Engineer: The target is an NfeD-like C-terminal domain-containing protein from Oscillatoriales: MPQAIEFLGESGMFFSNDKPELFSEAIEGVVEETISSLQPGRVRCFGSYWPAQLYKVECQVTLIPEQTVCIVGRVGITLLVMPR

The starting nanobody, numbered sequentially rather than by an antibody scheme, is: QVQLQESGGGLVQAGGSLRLSCAASGTISSNSSMGWYRQAPGKERELVASILIFDITNYADSVKGRFTISRDNAKNTVYLQMNSLKPEDTAVYYCAVNVRHGGSFSDYSLYWGQGTQVTVSS

Analyst: Every structure and effect on binding here is computed, not measured.

Engineer: Does binding survive the nanobody mutations S33M and G35V intact?

Analyst: No, it is predicted to weaken greatly. In CDR1, Ser33 rests against target Leu38 and Gly35 grazes it. The mutant has no reliable pose. Added bulk may crowd that leucine, though neither mutation is isolated.

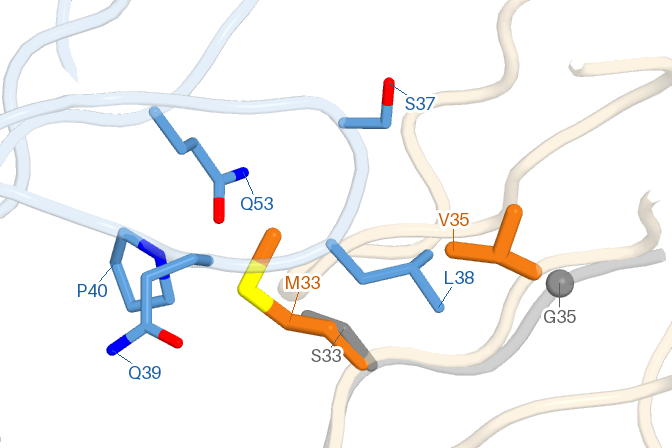
S33M and G35V overlaid on the earlier pose near target Leu38, with old side chains gray, new ones orange and target residues blue. Only one of the repeated predictions is pictured each time, with dashes for its possible hydrogen bonds; the text counts only contacts that most of the models share.

Engineer: Should I expect F54Y with Y108K to leave binding intact, or change it?

Analyst: Change it for the better, by prediction. In CDR2, Tyr54 keeps phenylalanine's contact with target Val75 and adds target Asp18, a plausible neighbor for a hydroxyl. In CDR3, Lys108 gives up tyrosine's packing on target Pro40 without a steady replacement. The credit can't be divided, and this pair becomes the template, the best design so far.

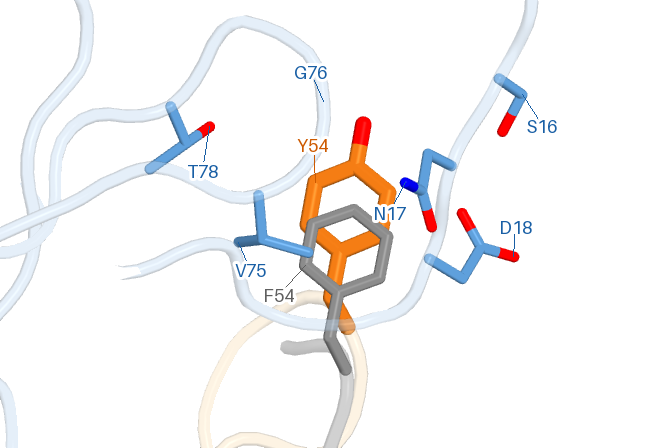
F54Y near target Asp18 and Val75.

Engineer: Does S33Y cost us anything?

Analyst: Yes, much of the predicted binding. Ser33 packs against target Leu38 and hydrogen-bonds to its backbone, whereas tyrosine leaves no dependable pose. The ring is probably too large here.

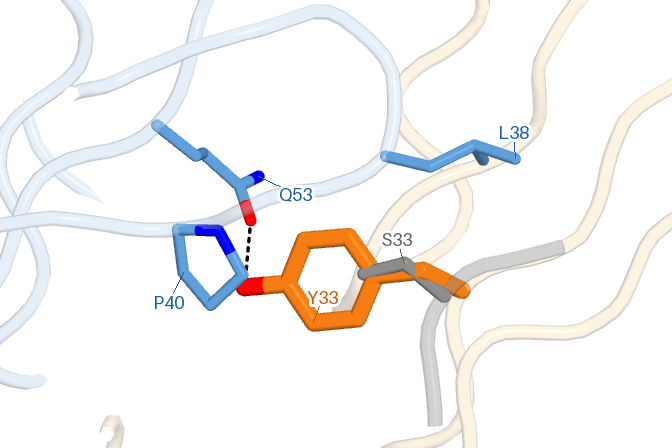
S33Y near target Leu38, Pro40 and Gln53.

Engineer: Does L52I disrupt association with the target?

Analyst: Yes, predicted association is severely disrupted. Leu52 in CDR2 lies against target Leu38 and Gln53, and with isoleucine the complex no longer settles. The contacts don't explain why so similar a side chain does so much harm.

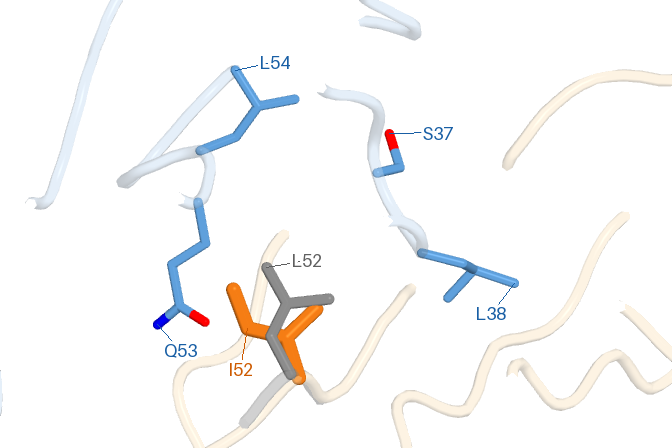
L52I near target Leu38 and Gln53.

Engineer: Does L110I reduce the binder's hold?

Analyst: No, the modelled hold becomes firmer, making this the template. Leu110 in CDR3 only brushes target Leu38, and Ile110 makes no steady contact. The binder's framework Leu47 gains a backbone hydrogen bond to target Gln60, so the benefit may be indirect.

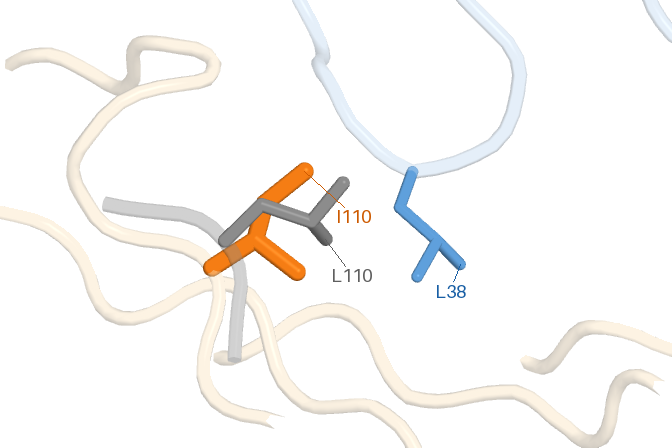
L110I near target Leu38.

Engineer: Does binding survive N98S intact?

Analyst: No, predicted binding weakens. Asn98 in CDR3 packs on target Leu38 and hydrogen-bonds to its backbone. The shorter serine keeps the packing but bonds to target Gln39 instead. Nearby contacts rearrange, with binder Phe105 moving from target Pro40 to Glu33, and no single change clearly explains the loss.

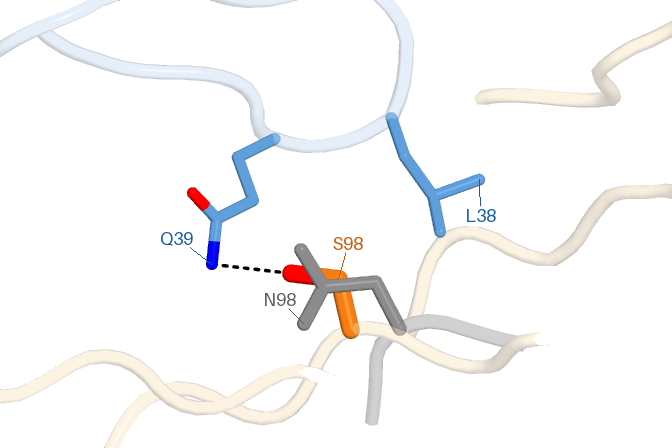
N98S near target Leu38 and Gln39.

Engineer: Should I expect N58K with S104G to change binding?

Analyst: Yes, much for the worse in the prediction, with no trustworthy pose. Asn58 in CDR2 hydrogen-bonds to the backbone of target Lys56 and Val57, while Ser104 in CDR3 has no steady partner. I suspect the long lysine cannot replace that amide, but the mutations come together.

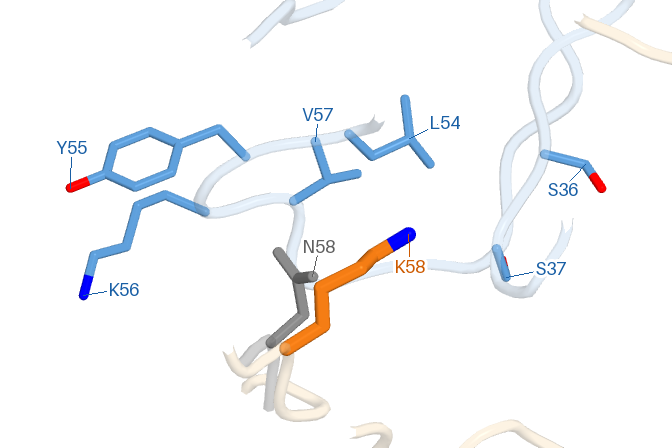
N58K overlaid on the earlier pose near target Lys56 and Val57.

Engineer: Do L52G, Y54F, K108Y and I110L together cost us anything?

Analyst: Yes, predicted binding falls sharply and the pose becomes uncertain. Apart from L52G, these restore the starting sequence, which does form an interface. That points to glycine removing Leu52's packing against target Leu38 and Gln53.

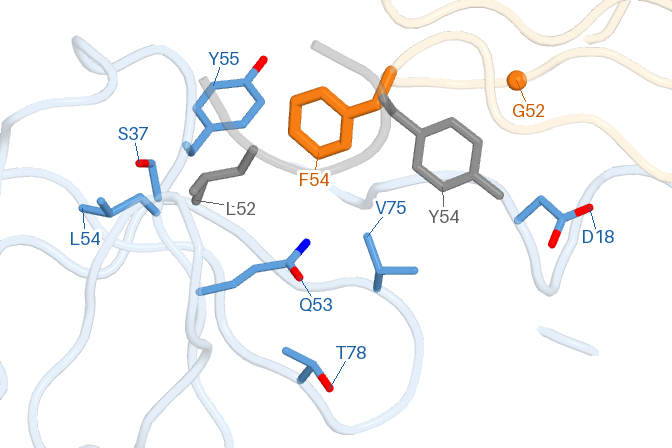
Y54F and L52G near target Asp18, Gln53 and Val75.

Engineer: Does Y54L with N98S disrupt association?

Analyst: Yes, heavily in the model, leaving no credible pose. N98S alone does less harm, so leucine seems to add to it, perhaps by fitting poorly where Tyr54 meets target Asp18 and Val75.

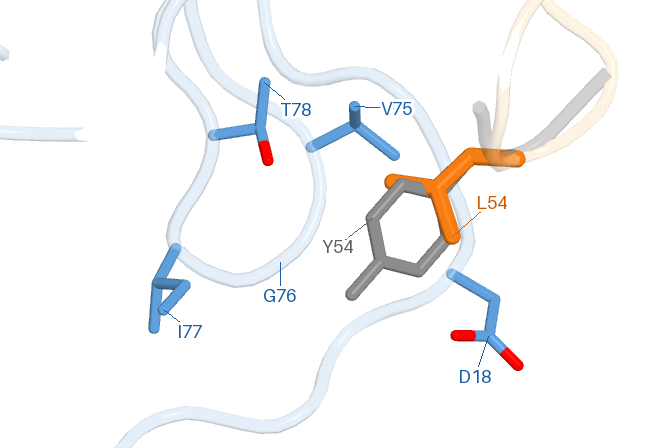
Y54L overlaid on the earlier pose near target Asp18 and Val75.

Engineer: Do L52I, N58Q, N98Y and S104H reduce the hold?

Analyst: Yes, the predicted hold is far weaker, without a reliable pose. Both binder asparagines that bond to target backbone are replaced, but L52I is already very damaging alone, so we learn little about the others.

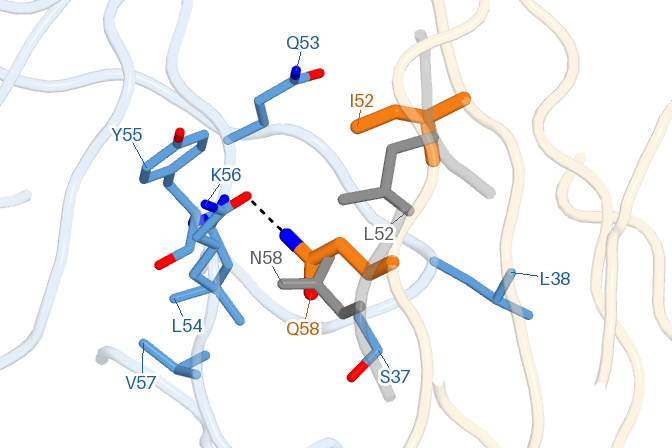
N58Q and L52I near target Leu38, Gln53, Lys56 and Val57.

Engineer: Does binding survive S33T, S50K, I53T and I56M intact?

Analyst: No, it is predicted to weaken drastically, with no settled pose. In the template's CDR2, Ile53 touches target Pro40, Ile56 packs on target Pro20 and Tyr55, and Ser50 skims target Ser37 and Leu38. Enlarging binder positions 33 and 50 could crowd that leucine, though no culprit is isolated.

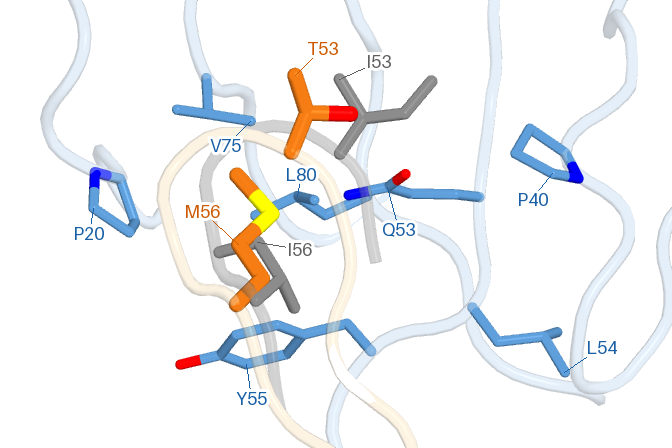
I56M and I53T overlaid on the earlier pose near target Pro20, Pro40 and Tyr55.

Engineer: Should I expect Y54F, N58D, F105Y and S106G to change binding?

Analyst: Yes, the prediction is much worse and offers no dependable pose. In the template's CDR3, Phe105 packs on target Pro40 and Ser106 grazes target Gln39. N58D is one suspect, since aspartate cannot donate hydrogen bonds to backbone as asparagine does.

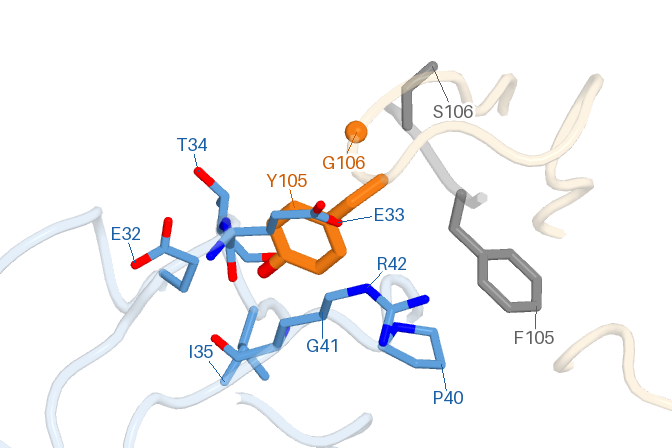
F105Y and S106G overlaid on the earlier pose near target Glu33 and Pro40.

Engineer: Do L52V, Y54G, S104Y and S106A cost us anything?

Analyst: No, predicted binding stays about level, so the template stands. Val52 keeps target Gln53 but loses Leu38, Gly54 hardly reaches the target, and Tyr104 and Ala106 have no steady partners. New contacts may compensate: binder Glu46 bonds to target Gln60, and binder Ile53 packs on target Val75. So neither Leu52 nor a ring at 54 is indispensable.

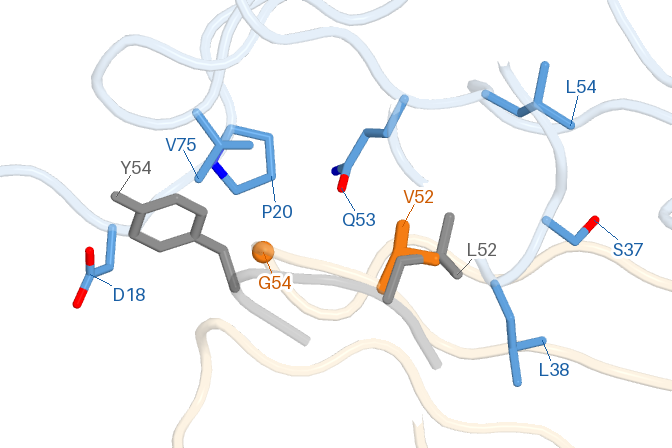
L52V and Y54G near target Asp18, Leu38, Gln53 and Val75.

Engineer: Do I53T, N98S, F105G and S106G disrupt association?

Analyst: No, predicted association is promoted, giving a new template. Thr53 loses target Pro40 but keeps the backbone hydrogen bond to target Gln53 and adds a side-chain bond. Ser98 touches target Leu38 and bonds to Gln39. The glycines make no steady contact, yet may let CDR3 resettle, as binder Arg100 now forms a salt bridge with target Glu33. Binder Asn58 also reaches the backbone of target Leu54. N98S hurts alone, so context matters, and the credit belongs to the set.

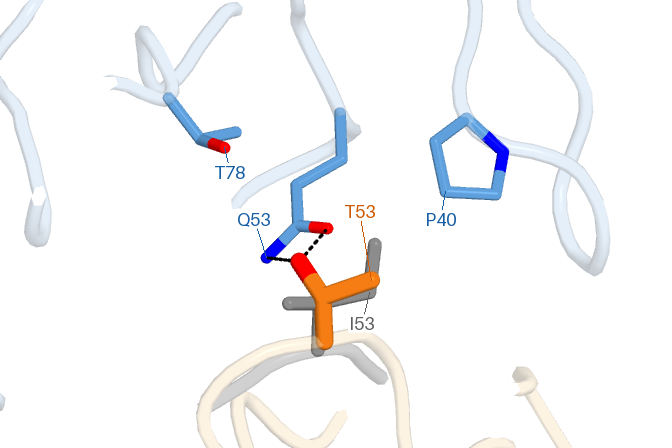
I53T near target Pro40 and Gln53.

Engineer: Does N58S reduce the hold?

Analyst: Yes, the computed hold drops steeply. Asn58 bonds to the backbone of target Leu54, Lys56 and Val57, while serine only grazes Val57. Backbone bonds from binder Leu47 and Asp61 to target Gln60 and Glu58 also vanish. The amide appears to anchor this whole stretch.

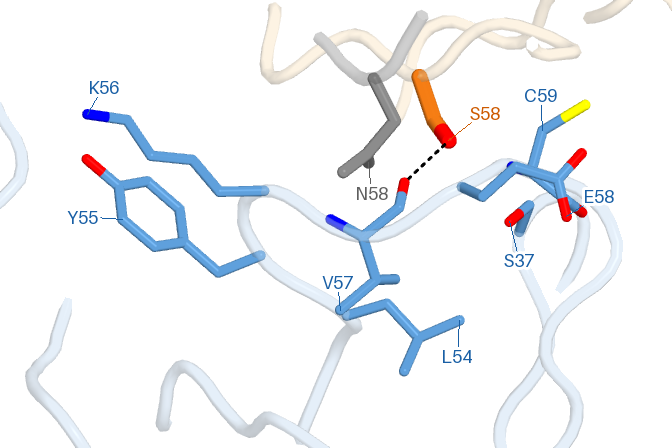
N58S near target Leu54, Lys56 and Val57.

Engineer: Does binding survive S33Y on this template?

Analyst: No, predicted binding again weakens greatly. Serine's contact with target Leu38 gives way to an uncertain pose, suggesting that space remains tight.

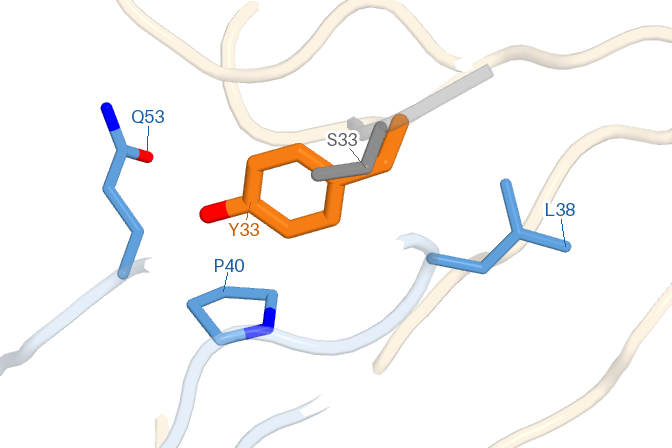
S33Y near target Leu38, Pro40 and Gln53.

Engineer: Should I expect I56L to change binding?

Analyst: Yes, for the worse, as modelled. Leucine keeps target Pro20 but trades Tyr55 for Val75 and Leu80, while binder Tyr54 loses target Asp18. Shape seems to matter here beyond hydrophobicity.

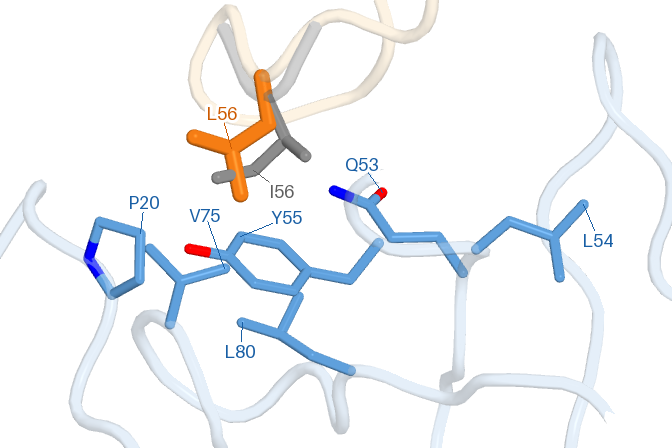
I56L near target Pro20, Tyr55, Val75 and Leu80.

Engineer: Does R100Y cost us anything?

Analyst: Yes, the predicted loss is large. Tyrosine makes no steady contact in place of arginine's salt bridge with target Glu33. Binder Lys108 also loses its own bridge to Glu33 and its bond to the backbone of target Thr34. The arginine probably helps hold CDR3 there.

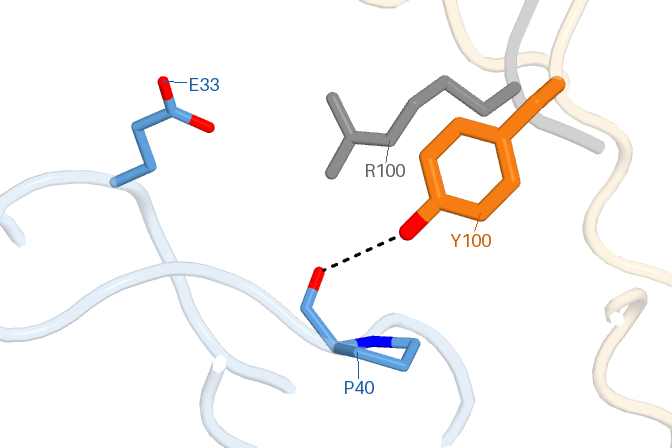
R100Y near target Glu33 and Pro40.

Engineer: Does S50T disrupt association?

Analyst: No, predicted association improves, and this mutant becomes the template. Ser50 hydrogen-bonds to the backbone of target Ser37, whereas threonine packs on target Leu38. Its extra methyl plausibly fills a small gap, outweighing the lost bond.

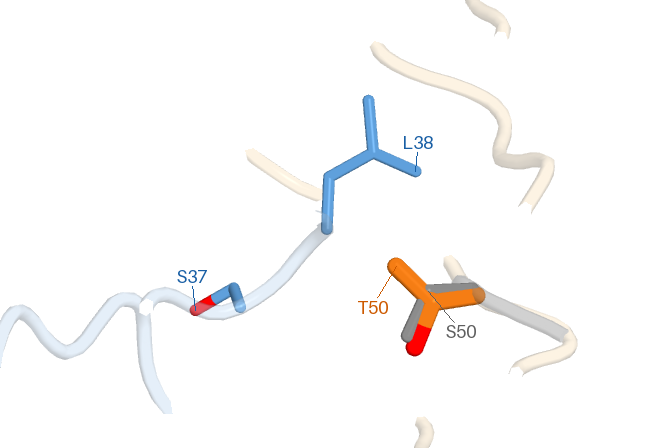
S50T near target Ser37 and Leu38.

Engineer: Which design is best overall?

Analyst: That one, with a confident modelled interface and far better predicted binding than the start. It carries S50T, I53T, F54Y, N98S, F105G, S106G, Y108K and L110I: QVQLQESGGGLVQAGGSLRLSCAASGTISSNSSMGWYRQAPGKERELVATILTYDITNYADSVKGRFTISRDNAKNTVYLQMNSLKPEDTAVYYCAVSVRHGGSGGDKSIYWGQGTQVTVSS

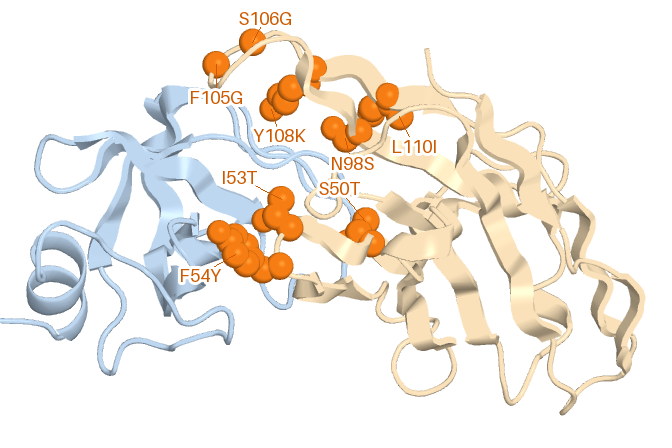
The final complex, with the target pale blue, the binder pale orange and side chains that differ from the start as orange spheres.

Engineer: What does this target want from a binder?

Analyst: The predictions favor a close fit around target Leu38, made by the binder's small Ser33, Thr50 and Ser98 and its aliphatic Leu52 and Ile110. They favor Asn58's amide against the backbone of target Leu54, Lys56 and Val57, with framework Asp61 and Lys64 meeting target Glu58. Positive charge from binder Arg100 and Lys108 suits target Glu33. Binder Ile56 fits target Pro20 and Tyr55, while Thr53 at target Gln53 and Tyr54 at target Asp18 and Val75 are supported only in combination with other mutations.

In the binder, they argue against bulk at 33, isoleucine or glycine at 52, leucine at 56, and giving up Asn58 or Arg100.